The starting design was a nanobody (VHH) modelled against an Fe2OG dioxygenase domain-containing protein from Actinomycetes. All structures and binding effects described here were computed, not measured.

Target sequence: MRGIHERPVGLTYQPDLVDDDEERSLLATLDAFDFHEVRMHGQIARRTVRHFGYTYDYGSFQLTATEALPVALRGVRERCAALAGVDPEALAQTLVTRYPPDSVIGWHRDAPAFGPTVVGLSLGSACLLRFQRGTGENRRVYELELAPRSGYLLTGAARSAWQHSIPPVPALRYSLTFRMLRPTRS

Starting design: EVQLVESGGGVVQPGRSLRLSCAASGFSIRLAYMHWVRQAPGKGLEWIGWILDDDDIVYNPSLKSLVTISRDDSTNTLYLQMNSLRAEDTAIYYCAREDVNADYDALSYWGKGTLVTVSS

Computed backbone of the complex, before any changes:
């Protein structure tokens, strides 16, 4: 099943977006955060999250302003903004996710409340990022290993047409996902 | 509480048109990818398409010429217009809301469905 179709248009992968020293510093910062449960349909995921800028209600999909991105993470936001070709301040929402061993995230697309560009940084354990689109005989799949300290960018089809997932991670992983707010319909 | 209620199903003759509705509550449909899915007797689920807004609609290629998905944000209602109906379009039709960051399948909120029977 691994990587048997062409790479999703709009998927960019950047190894070593940060170096070993930067990763060590970031992990120390992230370990100190107070993370919260992800609850959907009365079930609690193994992964936990922390939001900055805006928090997101999984029931109503409403965004609510919350505390700003800590100074310690603003350099990462600038790196990710450069990878995405956007203004760092446009990355208004940060999702920090903690993945204990055997954590997953199921097939999804990032919420429509966020804009057409999603960019992130993967820290700690390597993981497999899987992509799929279509059904039955038209189903397409693609897999990408996210190395520690790697960045990834979802635009175009990768953001809006392909779903993505992460199967059980072998060891502790963190991700920082930076998102723009979706423009209000005109 | 999130709820989805389909309506507009019934018995129709081949070649006719039918519009299905999905009334949503507990969230604004403009904030979600909304889907139509159908299941013919004895068959698996067949995805019809999704809509995010008037300019962002994607259809199952095999059904694109038959169907049109639309919505009315003021009434929080999703629509499926079906044309030139055939016996093979007989199915239970569901609307569904796409969830985000789920540990499970993306479509977690479904209506109870509305039955469409295409018969002479």
């Amino acid at each position: 099943m691994r990587g048997i179709h062409e790479r999703p248009v709009g998927l960019t992968y950047q190894p070593d977006l940060v170096d070993d020293d930067e990763e060590r510093s970031l992990l120390a910062t992230l370990d100190a955060f107070d993370f919260h449960e992800v609850r959907m349909h009365g079930q609690i995921a193994r992964r936990t999250v922390r939001h900055f800028g805006y928090t997101y209600d999984y029931g109503s999909f409403q965004l609510t302003a919350t505390e700003a991105l800590p100074v310690a993470l603003r350099g990462v936001r600038e790196r990710c903004a450069a990878l995405a070709g956007v203004d760092p301040e446009a990355l208004a929402q940060t999702l920090v996710t903690r993945y204990p061993p055997d954590s997953v995230i199921g097939w999804h697309r990032d919420a429509p409340a966020f804009g057409p560009t999603v960019v992130g940084l993967s820290l700690g354990s390597a993981c497999l990022l899987r992509f799929q689109r279509g059904t039955g005989e038209n189903r397409r799949v693609y897999e990408l290993e996210l190395a520690p300290r790697s960045g990834y960018l979802l635009t175009g089809a990768a953001r809006s047409a392909w779903q993505h997932s992460i199967p059980p991670v072998p060891a502790l992983r963190y991700s920082l996902t930076f998102r723009m707010l979706r423009p209000t319909r005109s | 509480e999130v709820q989805l209620v389909e309506s507009g199903g019934g018995v129709v003759q081949p070649g006719r048109s039918l519009r299905l509705s999905c009334a949503a509550s507990g969230f604004s449909i403009r904030l979600a990818y909304m889907h139509w899915v159908r299941q013919a007797p004895g068959k698996g689920l067949e995805w019809i398409g999704w809509i995010l807004d008037d300019d962002d609609i994607v259809y199952n290629p095999s059904l694109k010429s038959l169907v049109t998905i639309s919505r009315d944000d003021s009434t929080n209602t999703l629509y499926l217009q079906m044309n030139s109906l055939r016996a093979e379009d007989t199915a239970i039709y569901y609307c569904a809301r796409e969830d985000v960051n789920a540990d499970y399948d993306a479509l977690s909120y479904w209506g109870k469905g509305t039955l469409v029977t295409v018969s002479s």

Residues are numbered sequentially along each chain, not by an antibody scheme. In the starting pose, the binder's CDR1 laid Leu31 and Ala32 against target Phe61, and Tyr33 against target Arg109 and Pro112, which CDR2 also touched. In CDR3, Glu98 and Asp103 formed salt bridges with target Arg109 and Arg47 respectively, while Val100 nestled among target Tyr56, Tyr58, Phe61 and Ala111. Each new design was made from, and compared with, the best so far, called the incumbent.

## Design 1: R30Y

The CDR1 substitution R30Y registered as flat in predicted affinity. Tyrosine kept the backbone hydrogen bond to target Arg182 and added packing against target Arg182 and Arg185. Nearby, Arg185 gained a salt bridge with binder Asp73 but also approached the like-charged binder Arg71, so gains and costs may have cancelled. The starting design remained the incumbent.

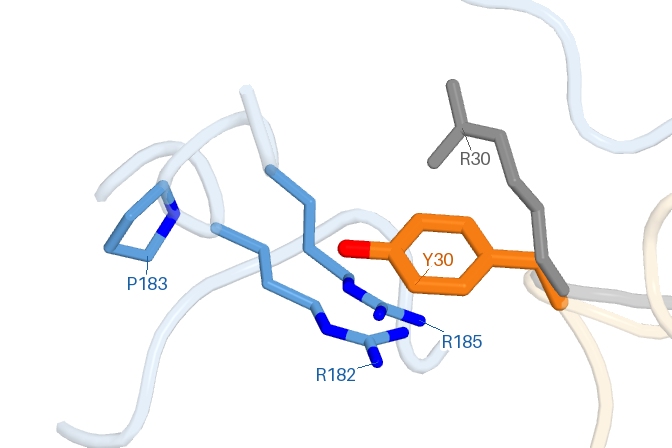
R30Y, with the old side chain in gray, the new one in orange, and target Arg182, Pro183 and Arg185 in blue. In every panel, a dashed line is a polar contact in that particular model; only those that persist from model to model count as bonds in the text.

## Design 2: L31K

One change was made to the binder: L31K. The predicted outcome was a decline in binding, and it was dropped. Leucine had offered a nonpolar surface to target Phe61. The lysine design could not be placed reliably, but a charged side chain plausibly suited that patch less well.

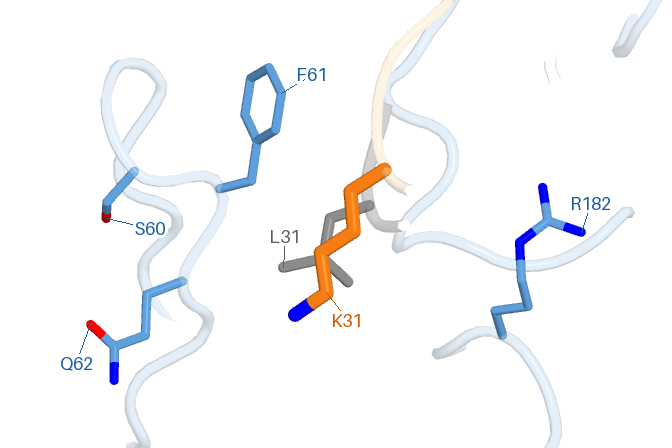
L31K beside target Ser60, Phe61, Gln62 and Arg182.

## Design 3: Y33H, L52F, N101G, A102R

Introducing Y33H, L52F, N101G and A102R gave a large decline in predicted binding, so the incumbent stood. Binder Tyr33 and Leu52 had both touched target Pro112, while the backbones of binder Asn101 and Ala102 had hydrogen-bonded to target Arg47 and Gly106. With all three CDRs altered and no dependable pose, no single substitution could be blamed.

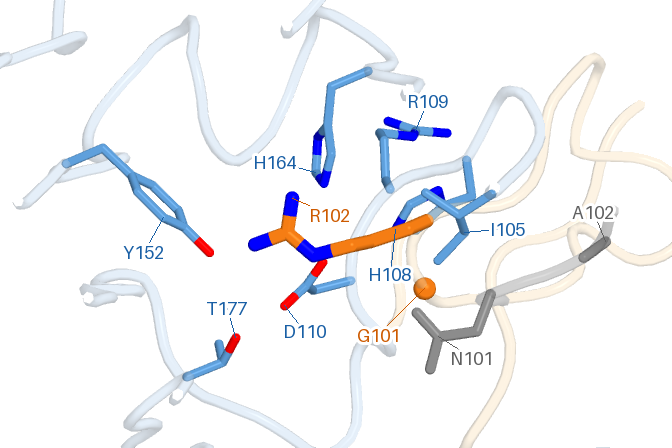
A102R and N101G laid onto the earlier design's pose, near target Ile105, His108, Arg109 and Asp110.

## Design 4: E98S

For E98S, predicted affinity was sharply down, and the design was discarded. Binder Glu98 had paired its carboxylate with target Arg109. No trustworthy pose emerged, but serine is short and neutral, making loss of that salt bridge the likely cause.

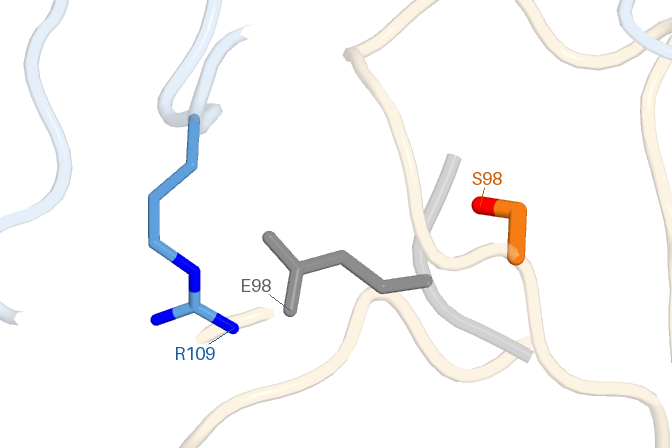
E98S with target Arg109.

## Design 5: Y33R, Y104L

The binder received Y33R and Y104L. The result was a steep decline in modelled binding, with no settled pose, and neither was kept. Binder Tyr33 had rested on target Arg109 and Pro112, where an arginine could meet charge repulsion. Binder Tyr104 had touched and hydrogen-bonded to target Gln43, and leucine has no hydroxyl. Either substitution could have been responsible.

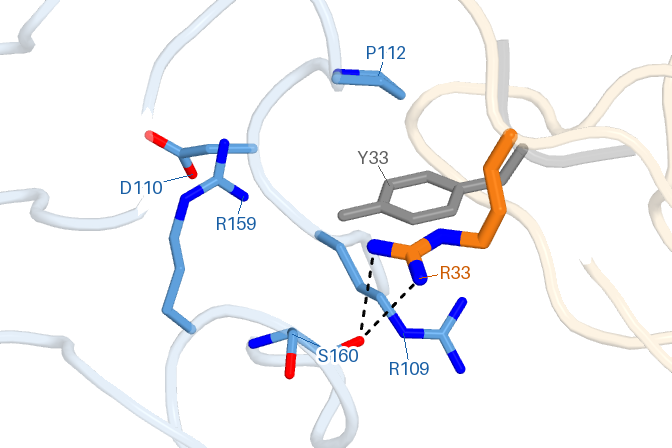
Y33R near target Arg109, Asp110, Pro112, Arg159 and Ser160.

## Design 6: R30Y, V100T, N101Q, Y104R

Combining R30Y, V100T, N101Q and Y104R brought an improvement in predicted binding. Binder Tyr30 lay against target Arg182 and Arg185 and hydrogen-bonded to the target's Pro183 backbone. Binder Thr100, shaped like valine but bearing a hydroxyl, traded some aromatic packing for a hydrogen bond to target Tyr56. The binder's longer Gln101 kept the old contacts and reached target Ile105, while its Arg104 lost target Gln43 and only grazed target His41 and Trp107.

R30Y alone had been neutral, suggesting that the gain needed at least one of the others. All four entered the new incumbent.

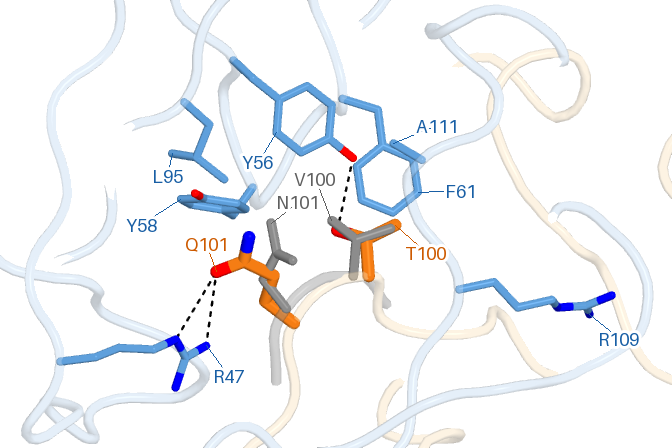
V100T and N101Q among target Arg47, Tyr56, Tyr58, Phe61 and Ala111.

## Design 7: A102P

With A102P, predicted affinity went up, and the substitution was carried forward. Alanine had made a backbone-to-backbone hydrogen bond with target Gly106. Proline, which has no amide hydrogen, gave up that bond and settled against target Ile105 and His108. This packing, perhaps with a stiffer CDR3, apparently outweighed the loss.

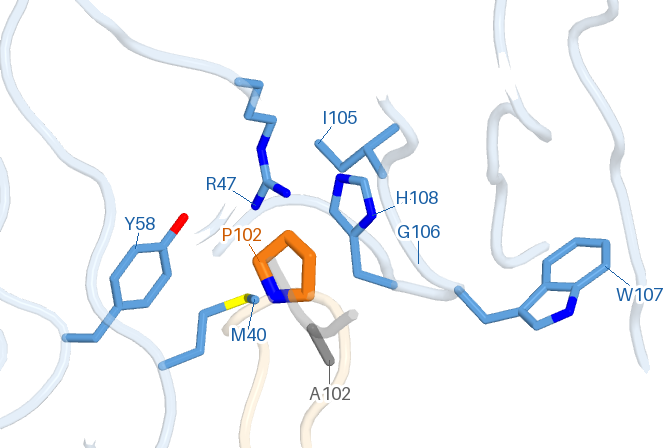
A102P beside target Ile105, Gly106, Trp107 and His108.

## Design 8: P102Y

The same position was changed again: P102Y. The computed outcome was a large decline in binding. Tyrosine left target Ile105 and His108 for target Trp107 and Gln163, hydrogen-bonding to the latter. Binder Gln101 gained a hydrogen bond to target Arg47, but binder Asp103 lost contact with target Met40. Despite the added bonds, the bulky ring may have disturbed the loop's fit. Proline stayed.

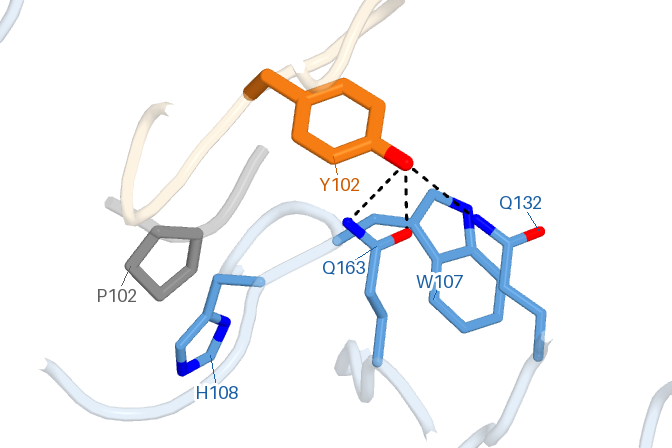
P102Y, with the old binder laid onto the new pose, near target Trp107, His108, Gln132 and Gln163.

## Design 9: E98F

Putting in E98F produced a severe drop in predicted binding and no credible pose, so glutamate was retained. An aromatic ring can stack on arginine, but it cannot replace the salt bridge to target Arg109. Since small serine and large phenylalanine both fared badly, charge was probably what mattered.

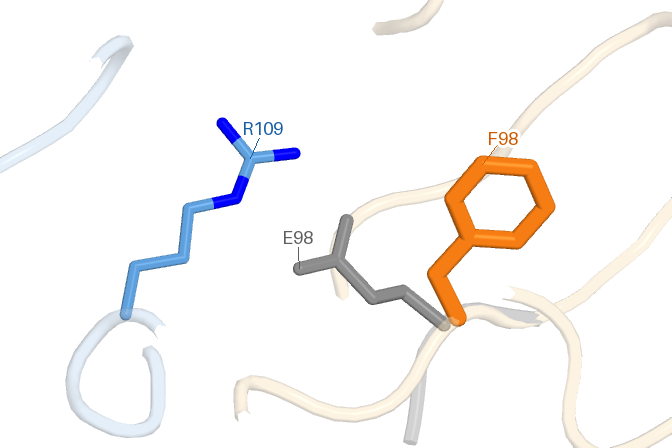
E98F laid onto the earlier design's pose, with target Arg109.

## Design 10: A32R, P102V

The pair A32R and P102V sent expected affinity far down and was set aside. Arginine added bulk and charge where binder Ala32 had touched target Phe61, while valine removed the proline ring that met target Ile105 and His108. The pose was uncertain, and the two effects could not be separated.

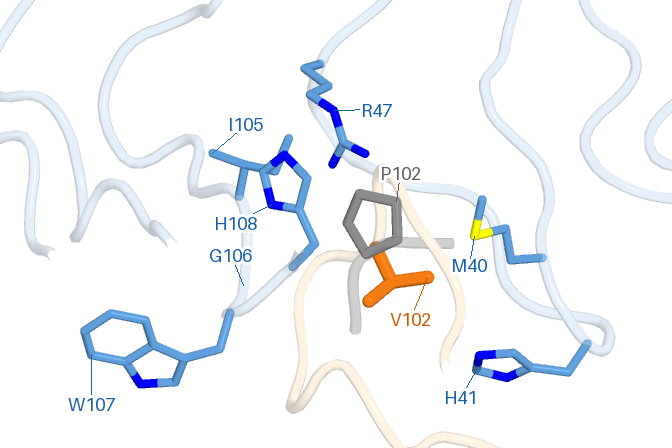
P102V near target Met40, Arg47, Ile105 and His108.

## Design 11: D99N

A single change was made in CDR3: D99N. The predicted outcome was improved binding, giving a new incumbent. Binder Asp99 had touched target Met40 at the start but by now had no stable partner, and asparagine found none either. Elsewhere, binder Leu31 moved from target Phe61 to Arg182, binder Val2 met Phe61, and binder Tyr33 reached target Ser160. Removing the charge may have helped indirectly; direct contacts did not explain the gain.

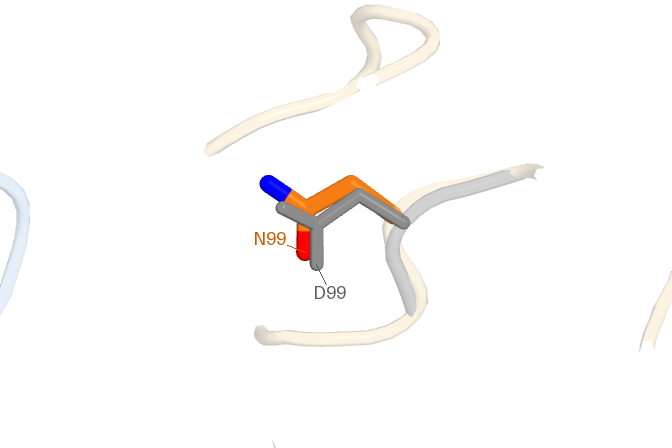
D99N, with no target residue close enough to draw.

## Design 12: L31F, V58D

Adding L31F and V58D yielded better predicted binding, and both were kept. Binder Phe31 leaned on target Arg182 as leucine had. In CDR2, Val58 had only brushed target Arg133, whereas aspartate formed a salt bridge with it, and binder Pro61 gained contact with target Asn138. The new charge pair was a plausible explanation, though neither substitution was tested alone.

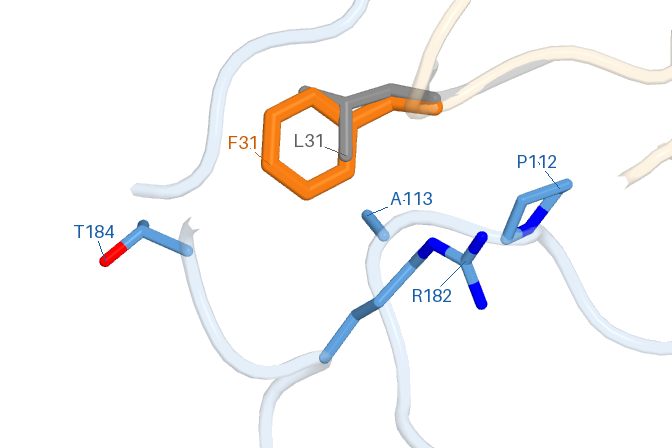
L31F with target Pro112, Ala113, Arg182 and Thr184.

## Design 13: N99V

For N99V, computed affinity was essentially level, and asparagine stayed. Binder Asn99 had just skimmed target Tyr58, and valine made no lasting contact. The tie between polar and nonpolar residues fitted the idea that losing aspartate's charge was what had counted.

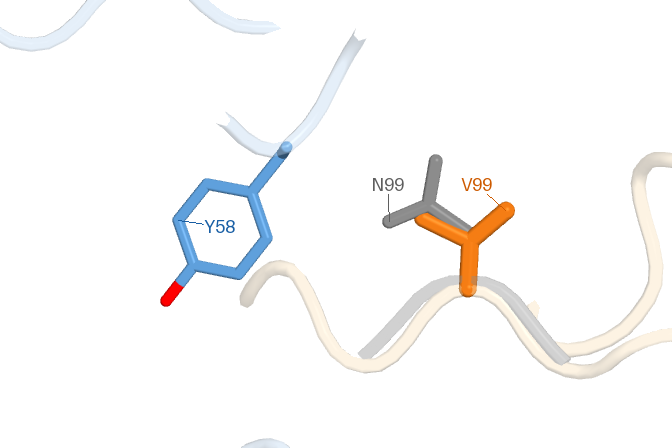
N99V near target Tyr58.

## Design 14: I29L

CDR1 received one substitution, I29L. The predicted outcome was no real change in binding, and the incumbent held. Neither isomer engaged the target steadily. Binder Asn99 and Tyr109 gained hydrogen bonds to the backbone of target Tyr58 and Gly59, without evident benefit.

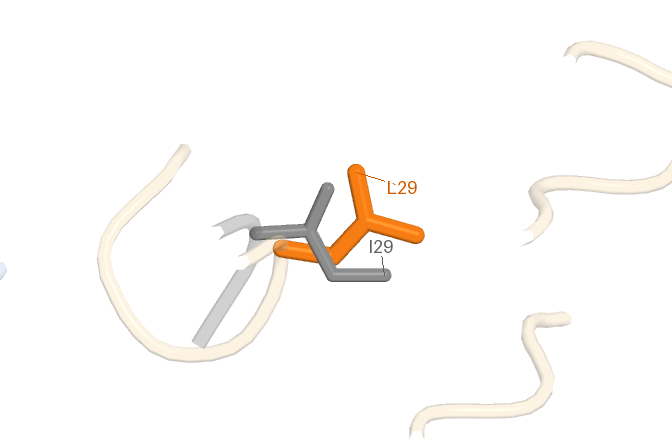
I29L, with no target residue near enough to show.

## Design 15: Y30D, F31L

Introducing Y30D and F31L weakened predicted binding, and neither was adopted. Binder Asp30 kept the backbone hydrogen bond to target Arg182 but lost tyrosine's packing on target Arg182, Pro183 and Arg185, along with the bond to Pro183. No salt bridge replaced them, despite the neighbouring arginines. Binder Leu31 returned to target Phe61, and binder Tyr33 let go of target Ser160. Losing either aromatic ring may have contributed.

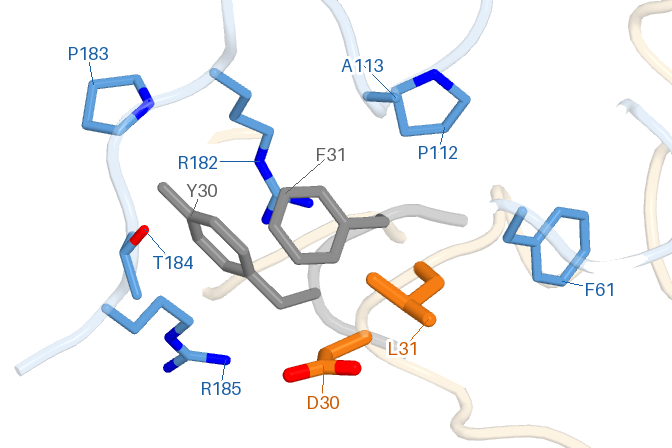
Y30D and F31L among target Phe61, Arg182, Pro183 and Arg185.

## Design 16: F31E, Y33N, T100Y, Q101Y

With F31E, Y33N, T100Y and Q101Y, predicted affinity fell heavily, leaving the incumbent in place. CDR1 lost the rings that had met target Arg182, Arg109, Pro112 and Ser160. CDR3 gained bulky ones where Thr100 had touched target Ala111 and Gln101 had engaged target Arg39 and Tyr58. Lost packing and crowding were both possible, but no reliable pose distinguished them.

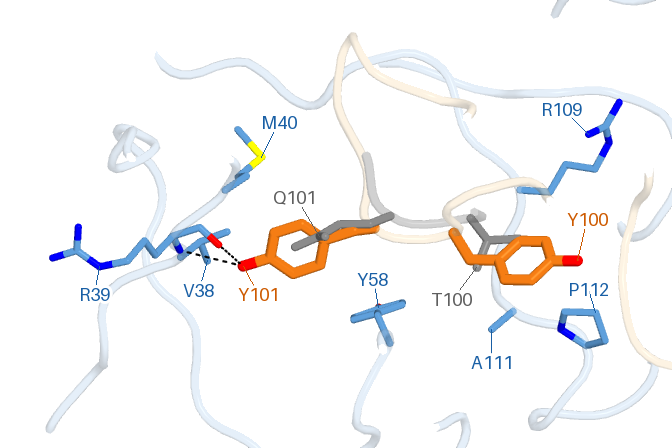
T100Y and Q101Y near target Arg39, Tyr58, Arg109 and Ala111.

## Design 17: Q101G, R104Y

Two changes were made in CDR3: Q101G and R104Y. Modelled binding declined, and the incumbent was retained. Glycine lost glutamine's hydrogen bond to the backbone of target Arg39 and most of its contact with target Tyr58. Binder Phe31 also shifted from target Arg182 to Phe61, and binder Thr100 left target Ala111. Binder position 104 hardly met target His41 before or after, making glycine the likelier, though unproven, cause.

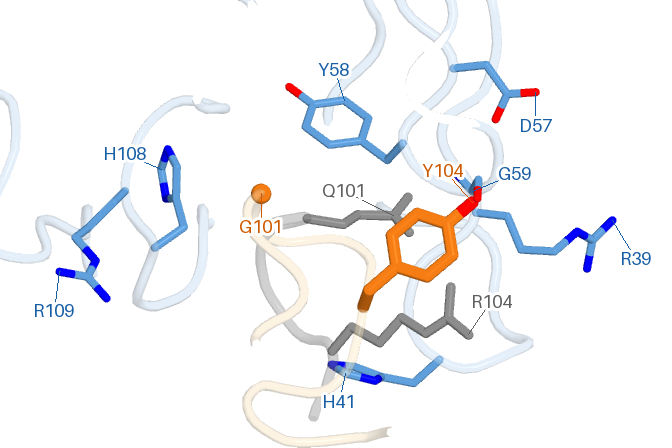
Q101G and R104Y with target Arg39, His41, Tyr58 and His108.

## The final design and what the predictions favor

Design 12 was the best overall, with far better predicted binding than the start. It carried R30Y, L31F, V58D, D99N, V100T, N101Q, A102P and Y104R.

Final design: EVQLVESGGGVVQPGRSLRLSCAASGFSIYFAYMHWVRQAPGKGLEWIGWILDDDDIDYNPSLKSLVTISRDDSTNTLYLQMNSLRAEDTAIYYCARENTQPDRDALSYWGKGTLVTVSS

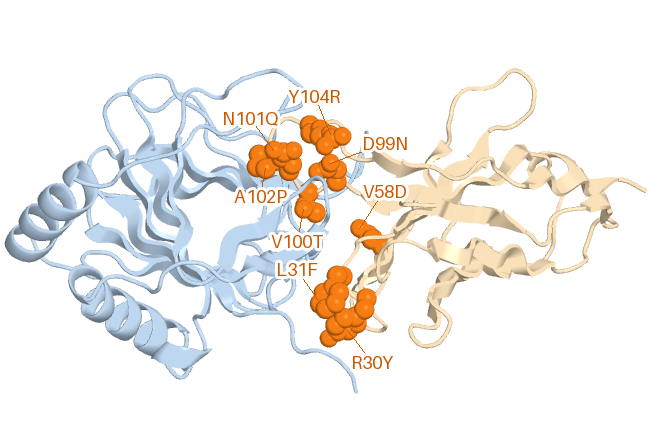
The whole final complex, with the target in pale blue, the binder in pale orange, and side chains that differ from the start as orange spheres.

The predictions favored a binder that met this target's arginines with acids and aromatic rings. In the confidently modelled final interface, binder Glu98, Asp103, Asp58, Asp53 and Asp73 paired with target Arg109, Arg47, Arg133, Arg182 and Arg185 respectively, with the strongest evidence for Glu98. Rings at binder positions 30, 31 and 33 covered target Arg182, Arg185 and Arg109, though their support came from combined substitutions. In CDR3, the predictions favored proline at 102, an uncharged residue at 99 and, less certainly, compact threonine at 100 and glutamine at 101.

They disfavored replacing binder Glu98, placing lysine at 31 or putting tyrosine at 102, and every combination that removed binder Tyr33 fared badly. Extra hydrogen bonds alone did not ensure better predicted binding.